The binder covers a largely helical, acid-rich surface of a DUF4298 domain-containing protein from Lactobacillales, where aromatic side chains lie among the carboxylates and short loops join the helices.

Target sequence: MESEARIQAMENHADRVAALLTDFSKSLEAYAKSQAAVNKLSDYYGSEEWYRDFEVSNQGVLPSDLKCGVLSEDQVYNLLTDNYELAIRMLEIATQVIQNY

The starting binder is an antibody Fv: VH: EVQLQESGPSLVKPSQTLSLTCSVTGDSVTSNFRSWIRKFPGNKLEYMGYINKRGGTLYHPSLKSRISITRDTSKNQYYLQLNSVTTEDTATYYCARSTKDYWGQGTSVTVSS VL: DIVLTQSPATLSVTPGDSVSLSCRASQSVGSYLHWYQQKSHESPRLLIKYASTSMSGIPSRFSGSGSGTDFTLSINSVETEDFGMYFCQQSNSRLTTFGGGTKLEIK

A model of the two together, with the target as the first chain:
Amino acid sequence: MESEARIQAMENHADRVAALLTDFSKSLEAYAKSQAAVNKLSDYYGSEEWYRDFEVSNQGVLPSDLKCGVLSEDQVYNLLTDNYELAIRMLEIATQVIQNY
Amino acid sequence: EVQLQESGPSLVKPSQTLSLTCSVTGDSVTSNFRSWIRKFPGNKLEYMGYINKRGGTLYHPSLKSRISITRDTSKNQYYLQLNSVTTEDTATYYCARSTKDYWGQGTSVTVSS
Amino acid sequence: DIVLTQSPATLSVTPGDSVSLSCRASQSVGSYLHWYQQKSHESPRLLIKYASTSMSGIPSRFSGSGSGTDFTLSINSVETEDFGMYFCQQSNSRLTTFGGGTKLEIK
């Protein structure tokens, strides 16, 4: 009876952990694959091509409905810094997991 | 720690040029875009424009004929100049690095005779 | 220009009430919509980025939702420190723009 409740609680924890590990593994793989796109954005932001595209967008020759957020002050900057901060958080969590193992 | 501090006159007469300075510490003024934003007495925010890492600028269309944003890398400062001010330019002016998390404290400017 | 229209202009509430603030964009901004809080005599503070991602240190009573043109900031159980101005901001165009703001005030 006390053992039954304890076993059930531990089984619930095990099921939650197994599901979370499965879901996180999928997201982690997608995240790893996305780093190529992150690198392309990093290479573009502040490049000669970026400044050229910035000047062209000022000339009014681009379609009016063309999405140009990557030419904004901080869209790409914020994506890159958000990615870096997430990487730091992943290191913090990974460190805790390893230290408790 | 990154800090931005606005400075300049609190009172400017109509038709004169408003000149403000943003002093940057903990960061290089060329390491990022640098912007000016103002808040009108009615609590409306207006993004005035920015200077990018290479010195290129983008200005709000309503200000384009009157605004200039420049910088001095040796002093680690950047500047706002707004020509031909009117009472409609009375506002609190902020310098910012990223709208995400680095704003100055703001400086109140009144345009009045 | 992408125009952001916030409604209502003013919300008068009692601490403990739950509220929703609206931001509507004149054209799609995807998820590039951010929410700021500005208290009296302070600089704006980023609360929510990318429509729904809370910044570190923001109380869990704040949440954001929406995409495209319709966005909502929700505050569950308003506290006295929450009174002030709330702005949405879009970063999906070359020139970022702010909404007109919603004032959250004590009833």
């Amino acid at each position: 009876m006390e053992s039954e409740a304890r076993i059930q609680a531990m089984e619930n924890h095990a099921d939650r952990v197994a599901a979370l590990l499965t879901d996180f593994s999928k997201s982690l793989e997608a995240y790893a694959k996305s780093q190529a796109a992150v690198n392309k954005l990093s290479d573009y932001y502040g490049s000669e091509e970026w400044y050229r595209d910035f000047e062209v967008s000022n000339q009014g020759v681009l379609p009016s409905d063309l999405k140009c957020g990557v030419l904004s002050e901080d869209q790409v900057y914020n994506l890159l810094t958000d990615n870096y901060e997430l990487a730091i958080r992943m290191l913090e969590i990974a460190t805790q997991v390893i230290q408790n193992y | 720690e990154v800090q931005l501090q606005e400075s300049g006159p609190s009172l400017v007469k109509p038709s004169q040029t408003l000149s403000l300075t943003c002093s940057v510490t903990g960061d290089s003024v060329t390491s990022n875009f640098r912007s000016w934003i103002r808040k009108f007495p009615g609590n409306k925010l207006e993004y005035m424009g920015y200077i990018n890492k290479r010195g290129g600028t983008l200005y709000h269309p309503s200000l384009k004929s009157r605004i200039s944003i420049t910088r001095d890398t040796s002093k680690n400062q950047y500047y706002l100049q707004l020509n031909s001010v009117t009472t409609e330019d009375t506002a609190t002016y902020y310098c910012a690095r990223s709208t995400k998390d680095y704003w100055g404290q703001g400086t109140s400017v009144t345009v009045s005779s | 220009d992408i125009v952001l229209t916030q409604s209502p202009a003013t919300l008068s509430v009692t601490p403990g009430d739950s509220v929703s603030l609206s931001c509507r964009a004149s054209q799609s901004v995807g998820s590039y919509l951010h929410w700021y809080q500005q208290k009296s005599h302070e600089s704006p503070r980023l609360l929510i980025k990318y429509a729904s991602t809370s910044m570190s240190g923001i109380p869990s009573r704040f949440s954001g939702s929406g995409s495209g043109t319709d966005f909502t900031l929700s505050i569950n159980s308003v506290e006295t420190e929450d009174f002030g101005m709330y702005f949405c901001q879009q970063s999906n165009s070359r020139l970022t723009t702010f909404g007109g703001g919603t004032k959250l005030e004590i009833k």

Numbering is sequential along each chain, not by an antibody convention. All structures and effects on binding are computed, and none has been tested experimentally.

Initially, the heavy chain meets target Y51, F54, E73 and Y77, while the light chain reaches target S57, K67 and Q75. Each mutant is compared with the template, the best design so far. Mutations come in pairs, so individual contributions can only be inferred.

Heavy-chain F33K with S98M is expected to reduce affinity sharply. In the template, F33 rests against target Y45, W50 and E73, while S98 makes little contact. The mutant cannot be placed reliably on the target; lysine may be poorly suited to this partly aromatic site.

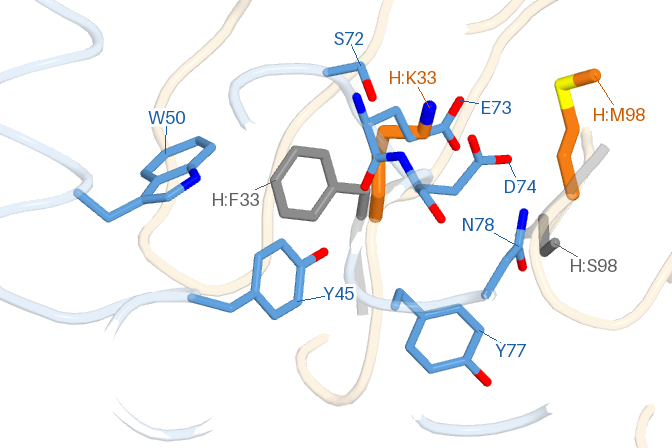
Heavy-chain F33K and S98M are overlaid on the template pose near target Y45, W50 and E73, with old side chains gray, new ones orange and target residues blue. In every panel, a dashed line is a polar contact in that particular model; the text counts only contacts that most of the models share.

Heavy-chain N52K with light-chain Y32S gives a large predicted loss. The original residues lie against target Y51 and Q75, respectively. No dependable complex emerges, but lysine could crowd the first contact, and serine may be too short for the second.

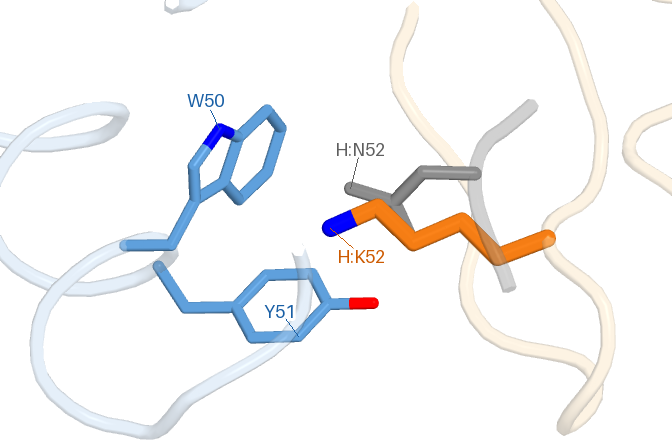
Heavy-chain N52K is overlaid on the template pose beside target W50 and Y51.

Predicted affinity decreases steeply with heavy-chain R54K and light-chain N92Y. The template's R54 forms a salt bridge with target E48, and its N92 contacts target K67 while pairing backbones with G69. The mutant's placement is uncertain. Lysine preserves charge, so altered reach or tyrosine's bulk may be responsible.

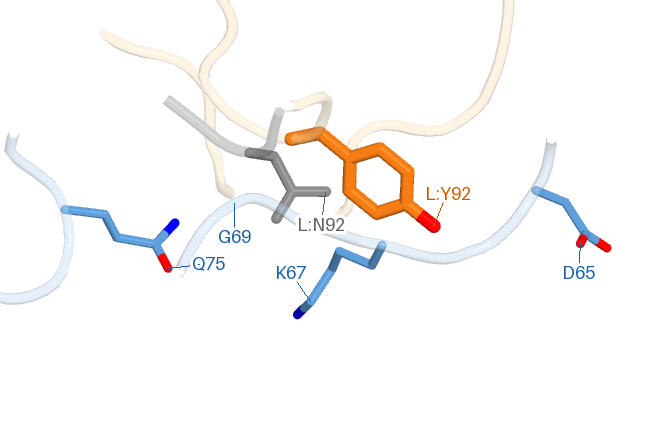
Light-chain N92Y is shown with target K67, G69 and Q75.

Light-chain K49Y with S91G is computed to be unfavorable. Framework residue K49 forms a salt bridge with target D82, which tyrosine cannot reproduce. Light-chain S91 bonds to target Q75 through its backbone, which glycine might make too flexible, although the new contacts are unresolved.

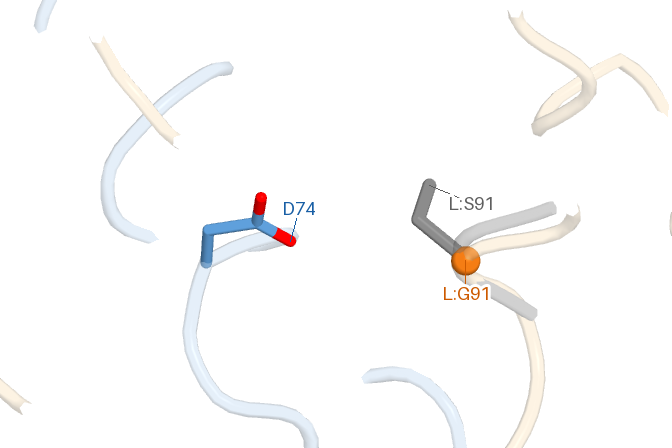
Light-chain S91G appears beside target D74.

Combining light-chain S91G with S93P is expected to give a much weaker binder. S93 only grazes target C68, G69 and S72, but its neighbors make backbone hydrogen bonds to the target. Glycine and proline could reshape this stretch of CDR-L3, though there is no trustworthy model to confirm it.

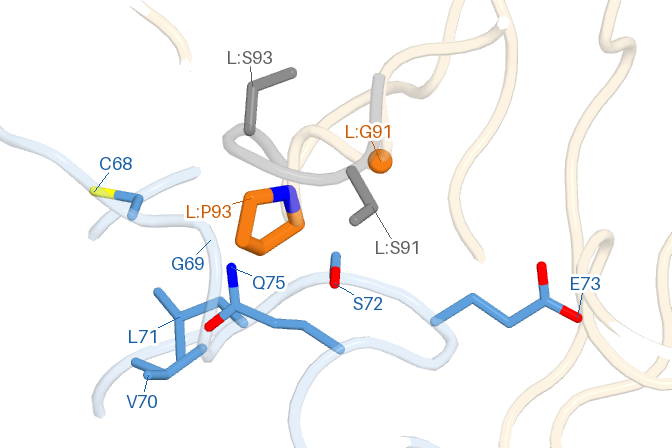
Light-chain S91G and S93P are overlaid on the template pose near target C68, G69 and Q75.

Heavy-chain T57Y with light-chain R94H brings a predicted loss. T57 hardly reaches target F54, whereas R94 hydrogen-bonds to target S57 and N58 and lies along C68 and L71. The new arrangement is uncertain, but histidine probably cannot span the same patch.

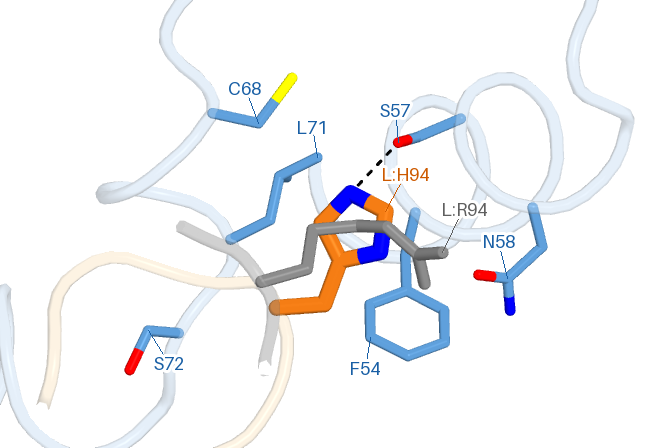
Light-chain R94H is shown among target S57, N58, C68 and L71.

Heavy-chain S98L with light-chain S93D is expected to enhance affinity. Where serine made scant contact, L98 nestles against target E73 and D74 and forms a backbone hydrogen bond to E73. Heavy-chain T99 trades its hydrogen bond to target D74 for packing, and both T99 and K100 gain contact with target Y77. Light-chain D93 remains peripheral, suggesting that a snugger CDR-H3 explains the gain. Both mutations enter the template.

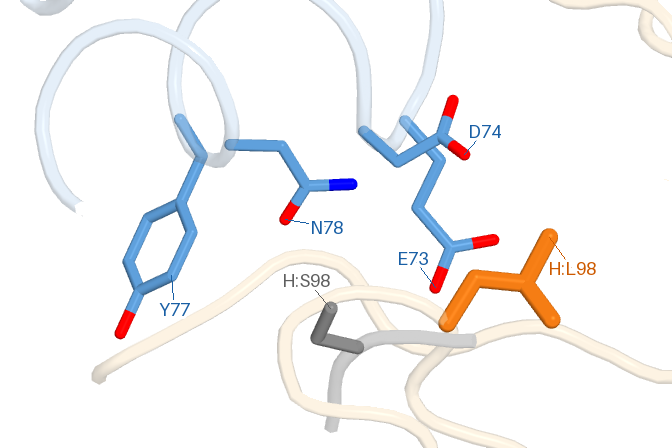
Heavy-chain S98L is shown with target E73, D74, Y77 and N78.

Heavy-chain G56Q with K100R is computed to be strongly unfavorable. Unlike glycine, Q56 fits against target Y51 and F54 and bonds to the Y51 backbone. However, R100 lacks lysine's salt bridge to target E85. Hydrogen bonds also vanish between heavy-chain S35 and target E73, and between light-chain R94 and target S57 and C68. These scattered losses appear to outweigh the local gain.

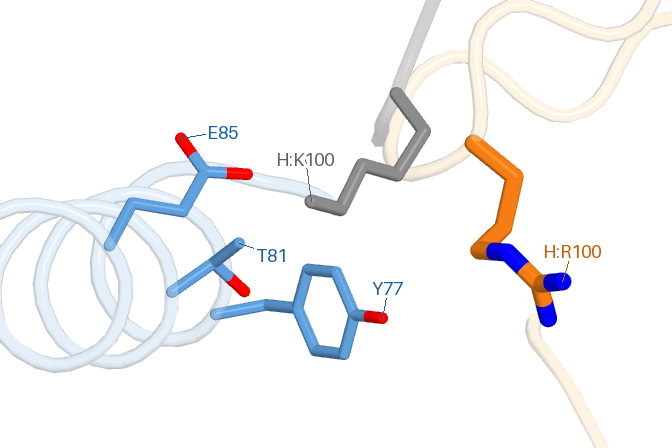
Heavy-chain K100R appears with target Y77, T81 and E85.

A large predicted loss follows heavy-chain K53Y with light-chain Y32A. K53 merely brushes target Y51, while Y32 leans on target Q75. The mutant has no well-defined binding mode, but removing the light-chain ring plausibly leaves a gap, as serine may have done.

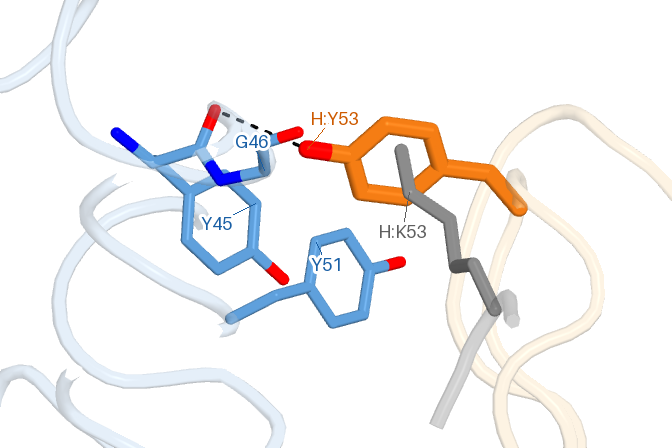
Heavy-chain K53Y is shown near target Y45, G46 and Y51.

With heavy-chain G56K and L98K, predicted affinity decreases greatly. G56 has only marginal contact with target F54, whereas L98 fits against target E73 and D74. The new contacts cannot be assigned. Even beside acids, lysine may lose more by shedding water than it recovers through charge pairing.

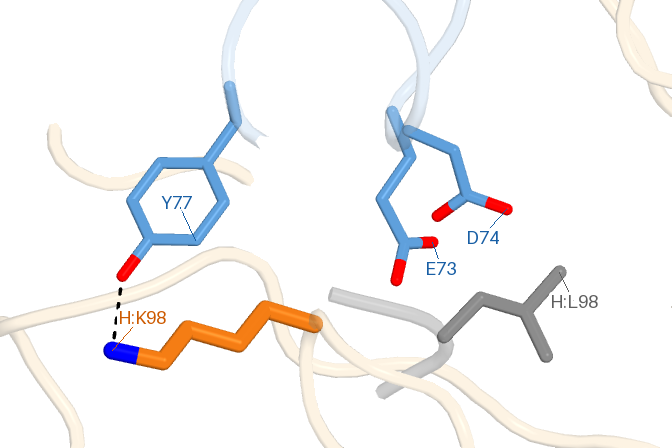
Heavy-chain L98K appears beside target E73, D74 and Y77.

Light-chain Y32E with Q89Y is expected to reduce affinity substantially. The mutations replace the ring against target Q75 and the glutamine that hydrogen-bonds to target D74. With no reliable complex, repulsion from the acidic surface and crowding by tyrosine remain tentative explanations.

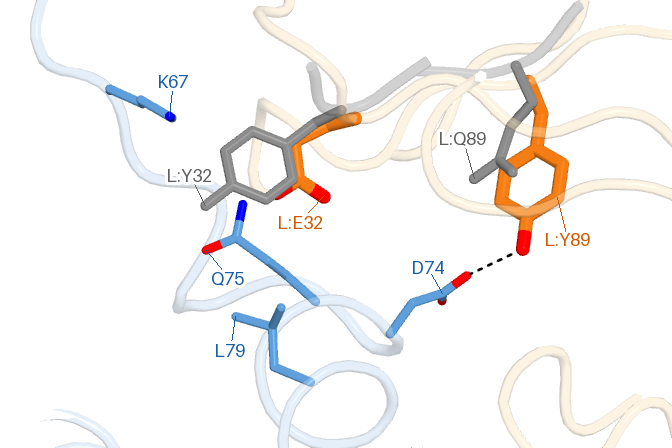
Light-chain Y32E and Q89Y are shown with target D74, Q75 and L79.

The mutant carrying heavy-chain R54K and light-chain R94K is expected to be a far weaker binder. Yet K54 retains the salt bridge to target E48, and K94 keeps arginine's hydrogen bonds. K94 does lose packing against target N58 and C68, and light-chain Q89 no longer bonds to target D74. These modest changes do not fully explain so large an effect.

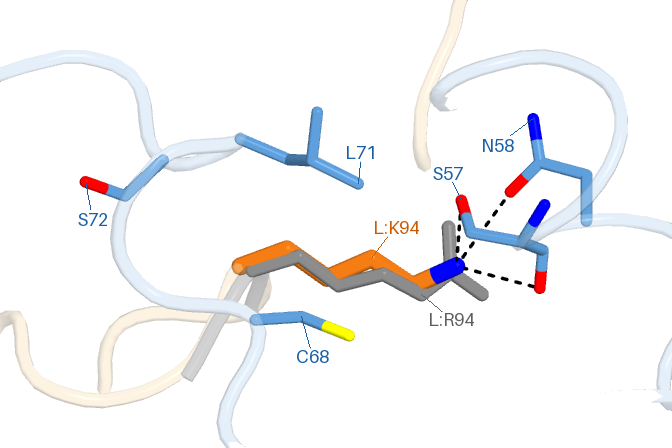
Light-chain R94K appears among target S57, N58, C68 and L71.

Predicted affinity increases with heavy-chain F33N and T99S. N33 gives up phenylalanine's contact with target W50 but hydrogen-bonds to target Y45 and the E73 backbone, suggesting that a compact amide suits this site. S99 keeps contact with target Y77 but not D74. Heavy-chain K100 gains a backbone bond to target N78, although other hydrogen bonds disappear, including that from heavy-chain R97 to target Y77. This mutant becomes the template.

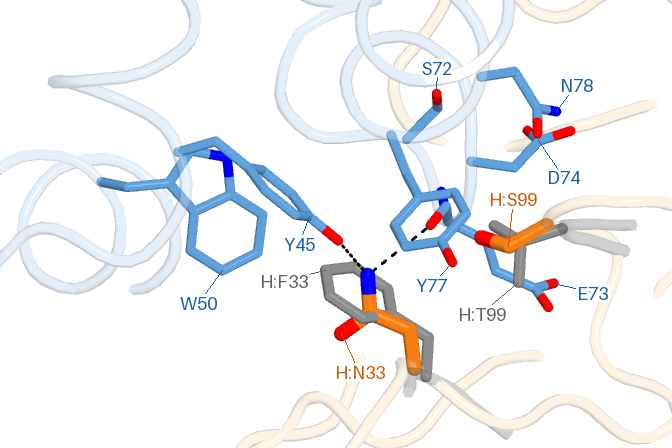
Heavy-chain F33N and T99S are shown with target Y45, W50, E73 and Y77.

Light-chain K49E with N92K is computed to be highly unfavorable. K49 pairs with target D82, and N92 hydrogen-bonds to target K67. Although the mutant's geometry is uncertain, each mutation could put like charges face to face.

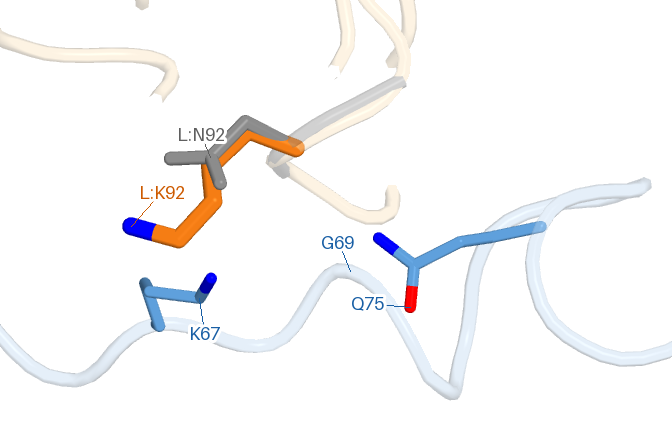
Light-chain N92K is overlaid on the template pose near target K67, G69 and Q75.

Heavy-chain Y50W with N52G produces a large predicted loss. Y50 sits against target F54, S72 and E73 and bonds to the L71 backbone, while N52 meets target W50, Y51 and F54. No convincing placement is found. Tryptophan lacks the hydroxyl and glycine the whole side chain, so either could spoil the fit.

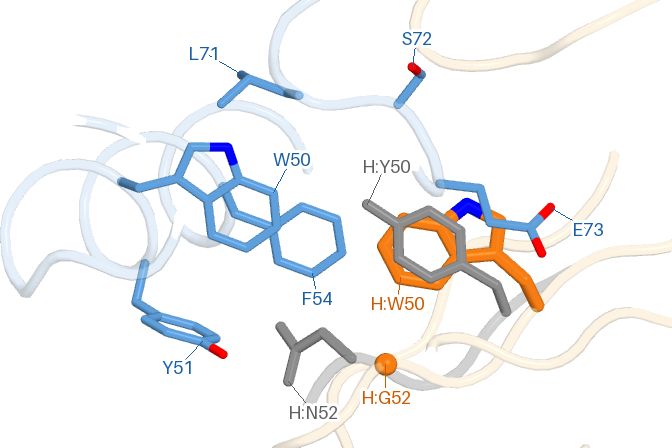
Heavy-chain Y50W and N52G appear with target Y51, F54, L71 and E73.

Heavy-chain K100R with light-chain S91N yields a predicted gain. R100 preserves the salt bridges to target D82 and E85 and adds a hydrogen bond to T81. N91 keeps the backbone bond to target Q75, now lies against that residue, and bonds to target D74. Both mutations are kept. K100R earlier accompanied a large predicted loss, so its value may depend on the surrounding residues, or its partner mutations may drive the outcomes.

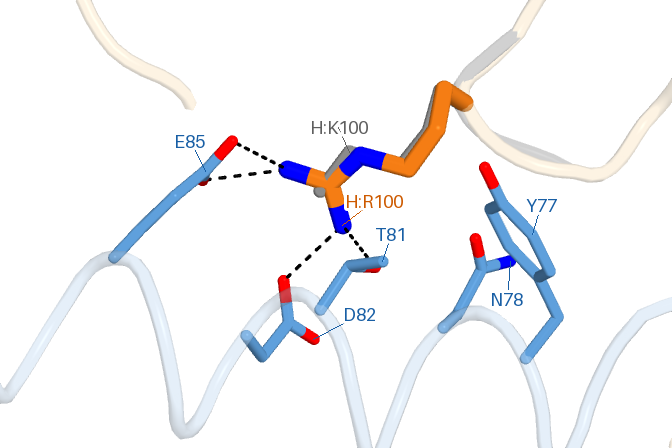
Heavy-chain K100R is shown with target Y77, T81, D82 and E85.

The best design overall carries heavy-chain F33N, S98L, T99S and K100R with light-chain S91N and S93D, and is expected to be a much stronger binder than the starting Fv.

Its sequence: VH: EVQLQESGPSLVKPSQTLSLTCSVTGDSVTSNNRSWIRKFPGNKLEYMGYINKRGGTLYHPSLKSRISITRDTSKNQYYLQLNSVTTEDTATYYCARLSRDYWGQGTSVTVSS VL: DIVLTQSPATLSVTPGDSVSLSCRASQSVGSYLHWYQQKSHESPRLLIKYASTSMSGIPSRFSGSGSGTDFTLSINSVETEDFGMYFCQQNNDRLTTFGGGTKLEIK

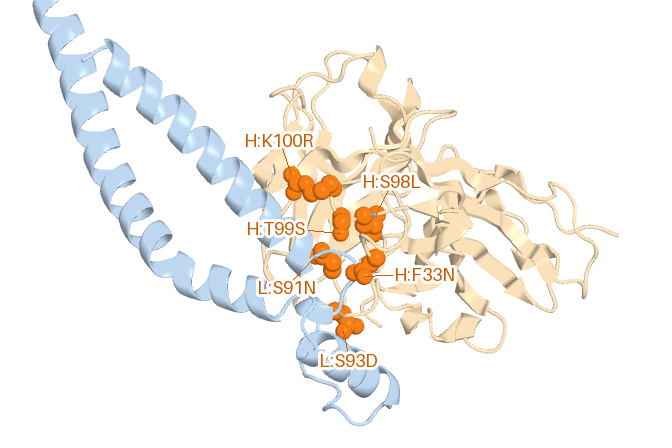
The whole final complex shows the target in pale blue and the binder in pale orange, with side chains that differ from the start as orange spheres.

The predictions favor a binder that surrounds target E73, D74 and Q75 with close packing and neutral hydrogen-bonding groups: asparagine at heavy-chain 33 and light-chain 91, leucine at heavy-chain 98, and tyrosine at heavy-chain 50 and light-chain 32. Compact heavy-chain N52 and S99 fit against the target's aromatic rings. Positive charge is favored where it has a definite partner, with heavy-chain R54 at target E48, heavy-chain R100 at target D82 and E85, and light-chain K49 at target D82. Light-chain 94 appears to need arginine's reach across target S57, N58, C68 and L71.

With the caution that no mutation is tested alone, the predictions argue against adding lysines simply because the target is acidic, placing like charges opposite target D82 or K67, removing the ring at light-chain 32, and introducing glycine or proline where CDR-L3 binds through its backbone.